# A nanobody against a Sel1 repeat protein

The surface this nanobody covers is built from short helices and their connecting loops, with aromatic and aliphatic side chains lying among several lysines. It belongs to a Sel1 repeat protein from Cardiobacterium hominis, possibly a single domain of it. All structures and binding effects described here are computed, not measured.

Target: MGLLYTYGKNGVPHDDKKALEWFKKAAAQNEAFAQYNIAIAYGLGKGVPRDFDKQREWLEKSAAQNFAPAEKMLKELDGISKAYGNK

Starting nanobody: QVQLVESGGGLVQAGGSLRLSCAASERTDYYIYMGWFRQAPGKEREFVAAINTYRGITDYADSVKGRFTISRDNNKNTISLQMNSLKPEDTAVYYCAASLHGFSSSSESEYRHWGQGTQVTVSS

Residues are numbered sequentially along each chain, not by an antibody scheme. Substitutions are always in the binder, and each variant is compared with the template, the best design so far.

## Y31T and L100I

Y31 in CDR1 rests against target K72. L100 in CDR3 touches target M73 and makes a backbone hydrogen bond to target Y36. The variant is expected to bind about as well as the template, which stays. Both side-chain contacts fade, but the hydrogen bond survives, as suits a main-chain interaction.

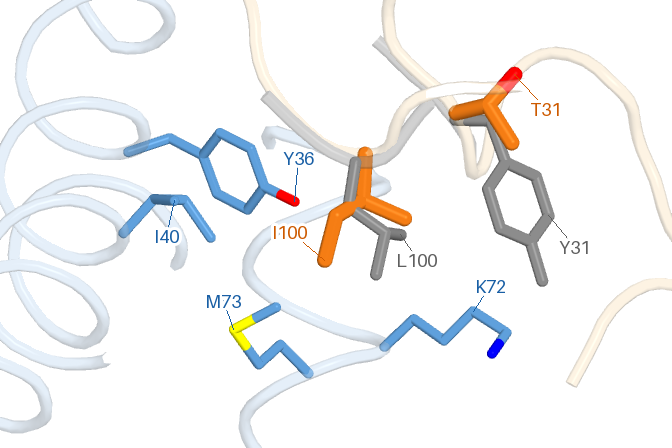
L100I and Y31T near target Y36, I40, K72 and M73, with old side chains gray, new ones orange and target residues blue. Here and below, any dashes link polar atoms that lie close in one sampled model; the text goes by what most predictions agree on, which may be fewer bonds.

## Y30L

Y30 in CDR1 lies against target A68 and K72. Predicted binding hardly changes, and the template is retained. Leucine only grazes these residues, but binder L100 gains contact with K72, perhaps compensating.

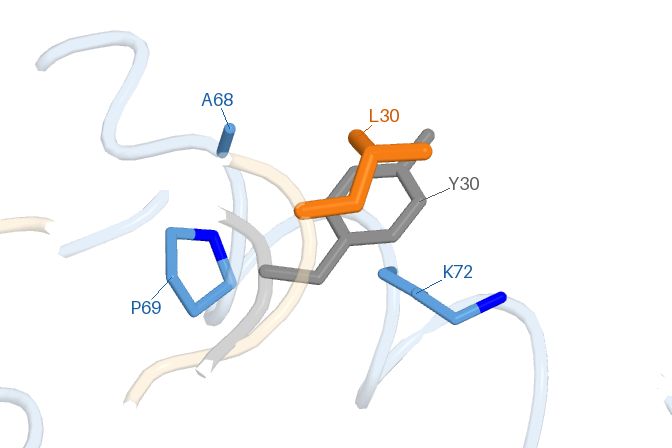
Y30L beside target A68, P69 and K72.

## D29R and Y31N

D29 in CDR1 skims target A68 and P69, while Y31 leans on target K72. This pair is expected to give a weaker binder. The pose shifts and N31 finds no steady partner. Turning an acid into a base near a lysine may also hurt, though the two effects cannot be separated.

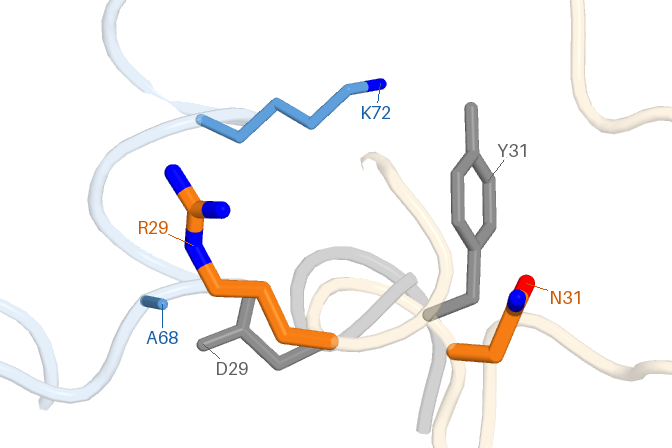
D29R and Y31N with target A68 and K72.

## S104N and S106Y

In CDR3, S104 contacts target H14, and S106 brushes the target loop from G8 to N10. The variant is expected to be a stronger binder and becomes the template. N104 now meets target Y7, and Y106 lies against Y7 and K9. The larger side chains probably cover this loop better, although neither is tested alone.

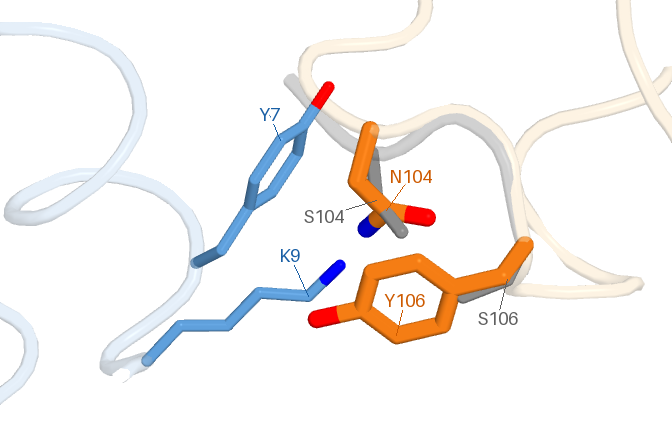
S106Y and S104N near target Y7 and K9, with the old binder laid onto the new pose.

## Y33L

Binder Y33 in CDR1 forms a hydrogen bond with target Y7. With leucine, a weaker binder is expected. L33 still touches Y7 but has no hydroxyl, so the lost bond is a likely cause.

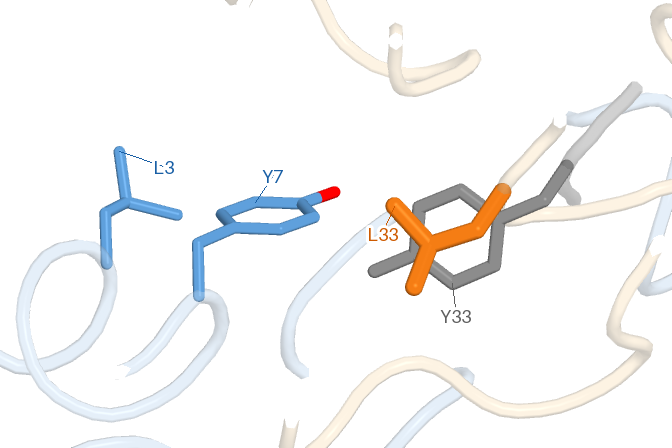
Y33L beside target L3 and Y7.

## D29S and Y33V

D29 lightly touches target A68 and P69, and Y33 bonds to target Y7. The result is expected to be a much weaker binder. The pose moves, and V33 makes no steady contact. Valine probably falls short of Y7, but D29S may share the blame.

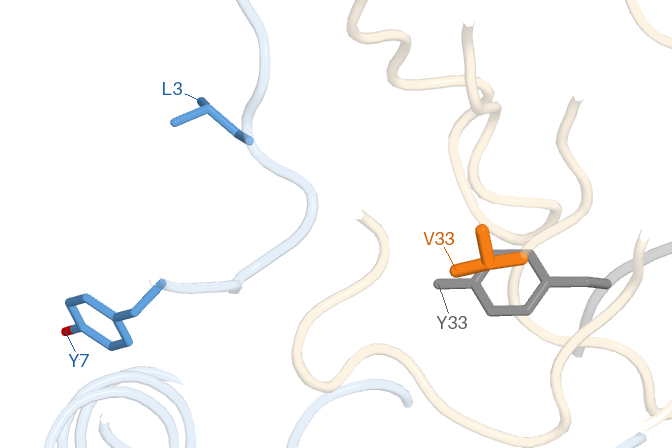
Y33V beside target L3 and Y7.

## Y31F

In this template, binder Y31 only grazes target P69 and K72. Removing its hydroxyl is expected to make a far weaker binder. F31 still skims P69, while binder I32 and L100 lose contact with that proline. The slight contacts at position 31 do not explain so large an effect.

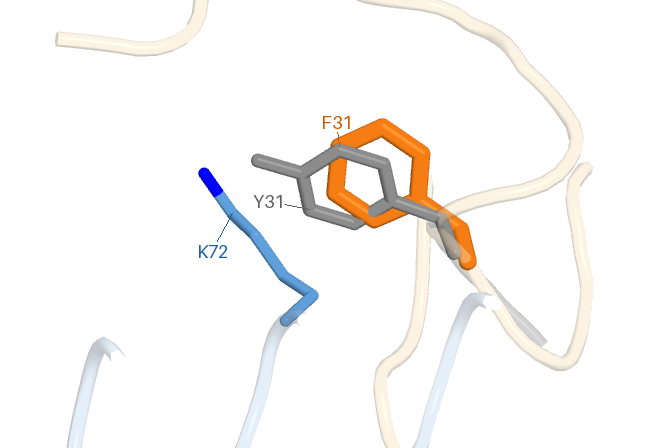
Y31F near target K72.

## I32N and Y106D

I32 in CDR1 sits among target F33, Y36, F67 and P69, and Y106 covers target Y7 and K9. A much weaker binder is expected. N32 retains only Y36, while D106 leaves Y7 and forms a salt bridge with K9. The new charge pair apparently cannot repay the lost nonpolar contact.

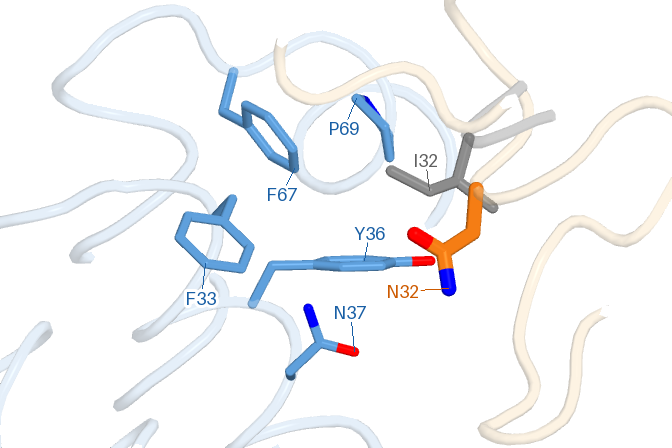
I32N among target F33, Y36, N37, F67 and P69.

## R27Y and Y31F

These CDR1 positions are peripheral: R27 brushes target A68, and Y31 brushes target P69 and K72. The variant is expected to be a far weaker binder. Neither new ring holds a steady contact, the pose shifts, and binder E26 loses its salt bridge to K72. Y31F is costly by itself, so the role of R27Y is unclear.

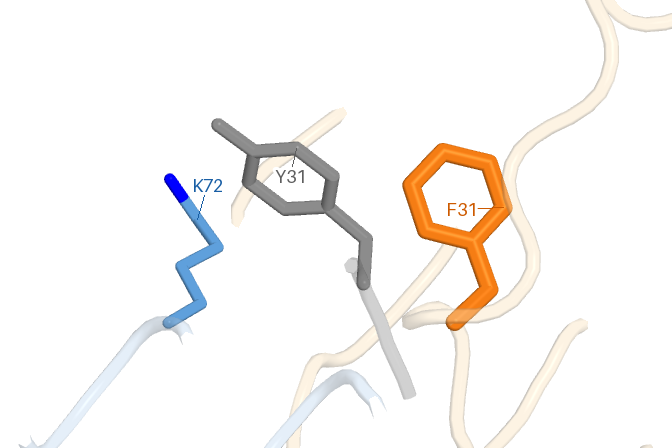
Y31F with target K72.

## L100V

L100 now touches target P69, K72 and M73, besides its backbone bond to target Y36. Valine is expected to make the nanobody a weaker binder. Only the hydrogen bond remains. Side-chain size may matter, although the earlier isoleucine variant gave up M73 without a net cost.

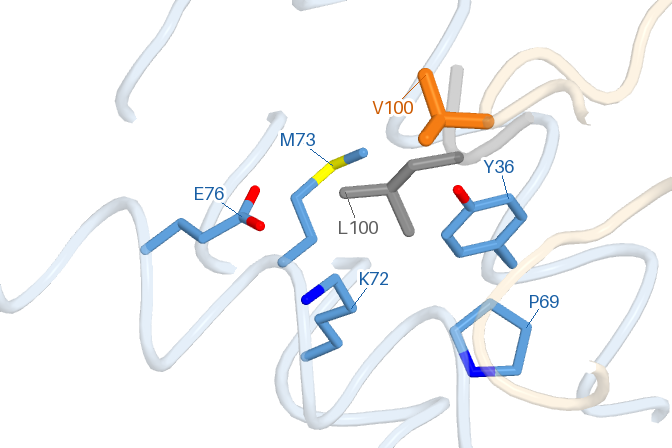
L100V near target Y36, P69, K72, M73 and E76.

## D29V

D29 makes only glancing contact with target A68 and P69. This variant is expected to be a much weaker binder, and it cannot be placed on the target with confidence. The contacts offer no explanation; the aspartate may help shape CDR1.

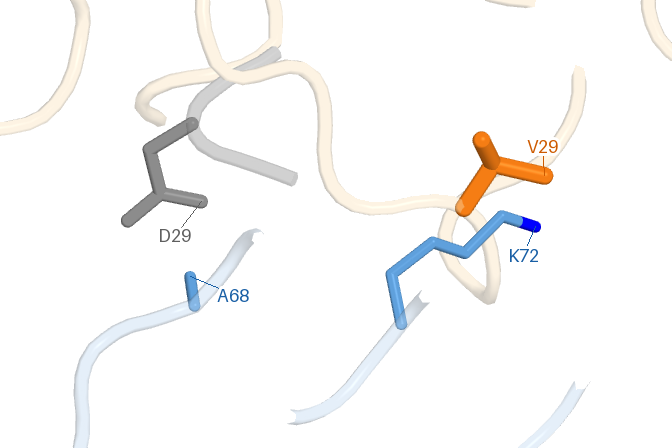
D29V near target A68 and K72, with the variant laid onto the earlier design's pose.

## F103H and S105T

In CDR3, F103 nestles against target T6, I40, A41 and K46, while S105 skims target Y7. Together the substitutions are expected to give a weaker binder. H103 keeps I40 and K46 but loses T6 and A41, and T105 behaves much like serine. A smaller, more polar ring probably suits this site less well.

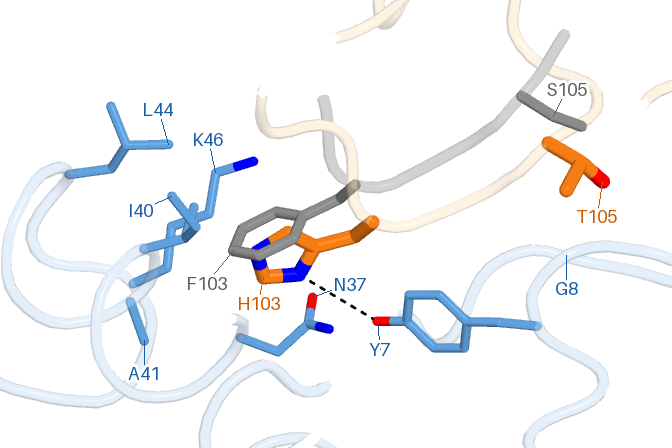
F103H and S105T with target Y7, G8, N37, I40, A41, L44 and K46.

## Y30F and S105Y

Y30 rests on target A68 and K72, and S105 just reaches target Y7. Again a weaker binder is expected. F30 keeps its partners and Y105 settles against Y7, but binder T53 and L100 come away from target P69. A local gain may be outweighed by a poorer fit elsewhere.

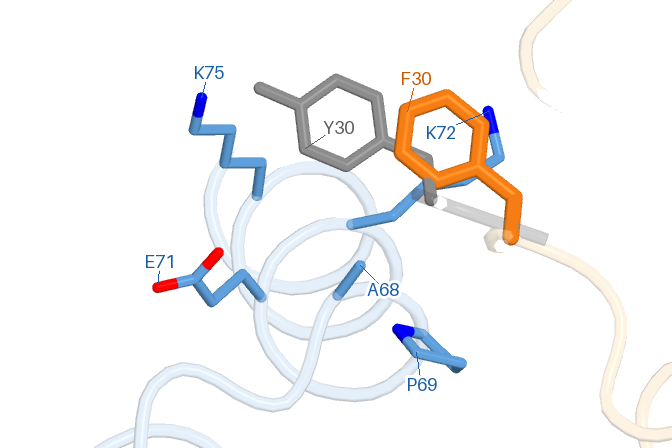
Y30F near target A68, P69, E71, K72 and K75.

## I32F

I32 contacts target F33, Y36, F67 and P69. With phenylalanine the nanobody is expected to be a stronger binder, and this becomes the template. F32 gives up P69 but keeps the aromatic partners, which plausibly favor another ring. The pose also shifts: binder G102 makes a backbone hydrogen bond to target N37, and F103 reaches target A19 and N37.

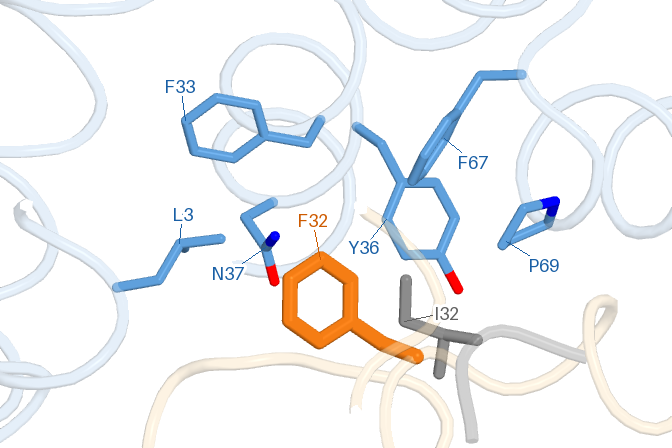
I32F among target L3, F33, Y36, N37, F67 and P69.

## F103V and E110D

F103 now fills a site lined by target D16, A19, L20, F23, N37, A41 and K46. E110, also in CDR3, forms a salt bridge with K46. The variant is expected to be a far weaker binder. In a shifted pose, V103 touches only target L44, and D110 has no steady partner. Both side chains seem too short for their former roles.

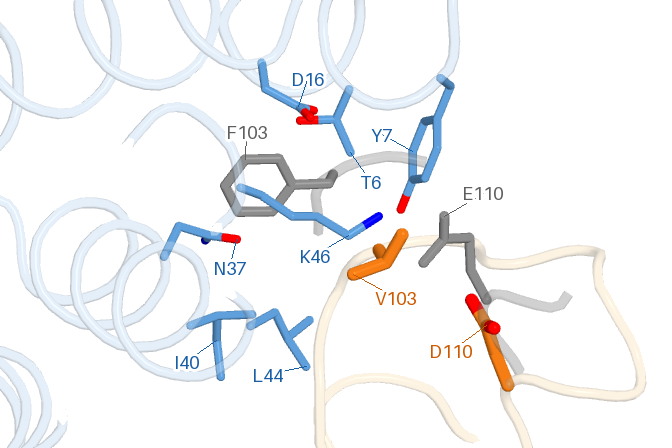
F103V and E110D with target T6, Y7, D16, N37, I40, L44 and K46.

## H101L and N104E

H101 in CDR3 lies against target I40, and N104 grazes target T6. The pair is expected to yield a much weaker binder. L101 moves to target L44 and E104 meets target Y7, while the G102 hydrogen bond and the contact of F103 with target A19 disappear. CDR3 may be seated less well, through either substitution.

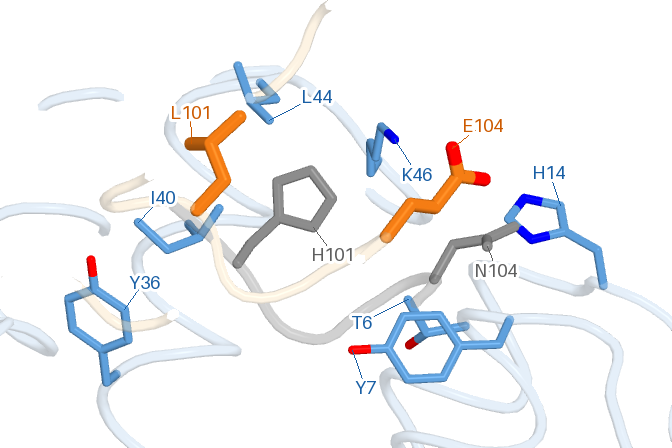
H101L and N104E with target T6, Y7, H14, Y36, I40, L44 and K46.

## L100F and F103G

Here L100 offers just its backbone bond to target Y36, while F103 occupies the site around target F23 and A41. A far weaker binder is expected. F100 adds contact with target M73, but G103 leaves the site vacant. Losing that buried ring is the likelier cause.

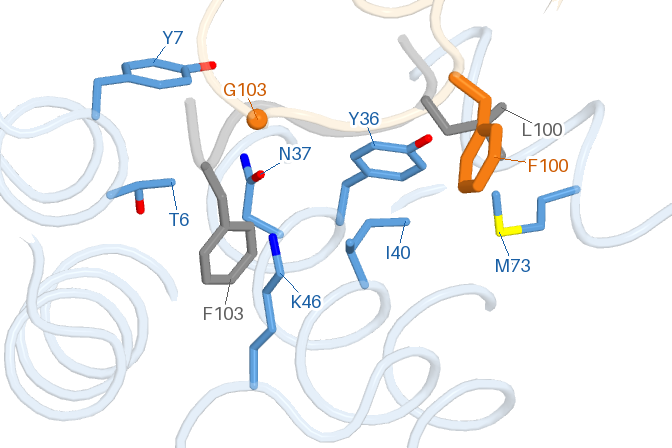
F103G and L100F with target T6, Y7, Y36, N37, I40, K46 and M73.

## L100F and H101E

L100 bonds through its backbone to target Y36, and H101 touches target I40. This variant is expected to be a stronger binder and takes over as the template. F100 keeps the bond and spreads across target I40, L44 and M73. E101 lies along I40 and L44 and forms a salt bridge with target K46. Both nonpolar coverage and charge pairing may contribute.

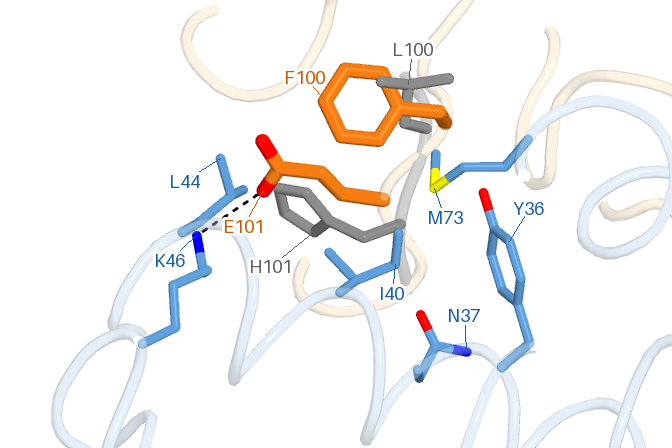
H101E and L100F with target Y36, N37, I40, L44, K46 and M73.

## Y30D and E101F

Y30 contacts target A68 and K72, while E101 touches target I40 and L44 and pairs with K46. The variant is expected to be a much weaker binder and has no reliable pose. Losing the salt bridge or the ring at position 30 could be responsible, but new contacts cannot be judged.

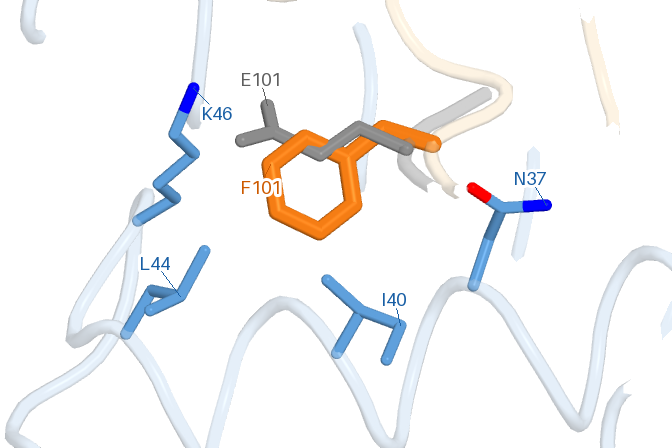
E101F near target N37, I40, L44 and K46.

## The resulting design

The best design carries I32F, L100F, H101E, S104N and S106Y. It is expected to be a far stronger binder than the starting nanobody, and its interface is predicted with confidence.

Final nanobody: QVQLVESGGGLVQAGGSLRLSCAASERTDYYFYMGWFRQAPGKEREFVAAINTYRGITDYADSVKGRFTISRDNNKNTISLQMNSLKPEDTAVYYCAASFEGFNSYSESEYRHWGQGTQVTVSS

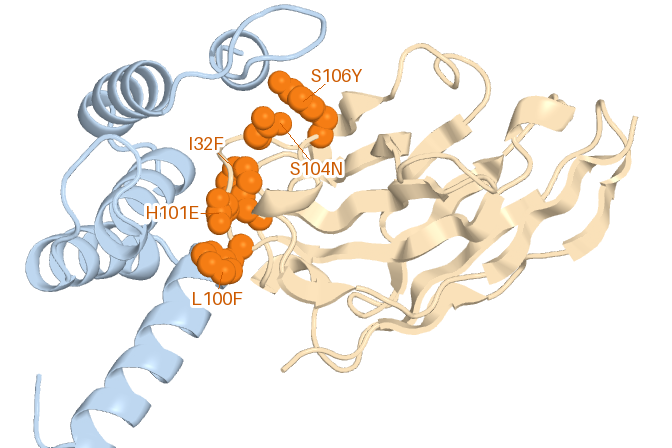
The whole final complex, with the target pale blue, the binder pale orange and side chains that differ from the start as orange spheres.

## What this target wants from a binder

The predictions favor aromatic side chains in the nonpolar sites. Binder F32 meets target F33, Y36 and F67; F103 sits among target A19, F23, I40 and A41; and F100, introduced together with E101, covers target I40, L44 and M73. Backbone hydrogen bonds from binder positions 100 and 102 reach target Y36 and N37.

Around these sites, the favored design pairs acids with the target's lysines: binder E101 and E110 with K46, E26 with K72, and D59 with K9. The N104 and Y106 pair is preferred over serines beside the target's Y7 loop.

The predictions argue against small or polar residues at binder positions 32 and 103, valine at 100, and aliphatic replacements for Y33. They also warn against D29V and Y31F, since even residues that scarcely meet the target can matter to predicted binding.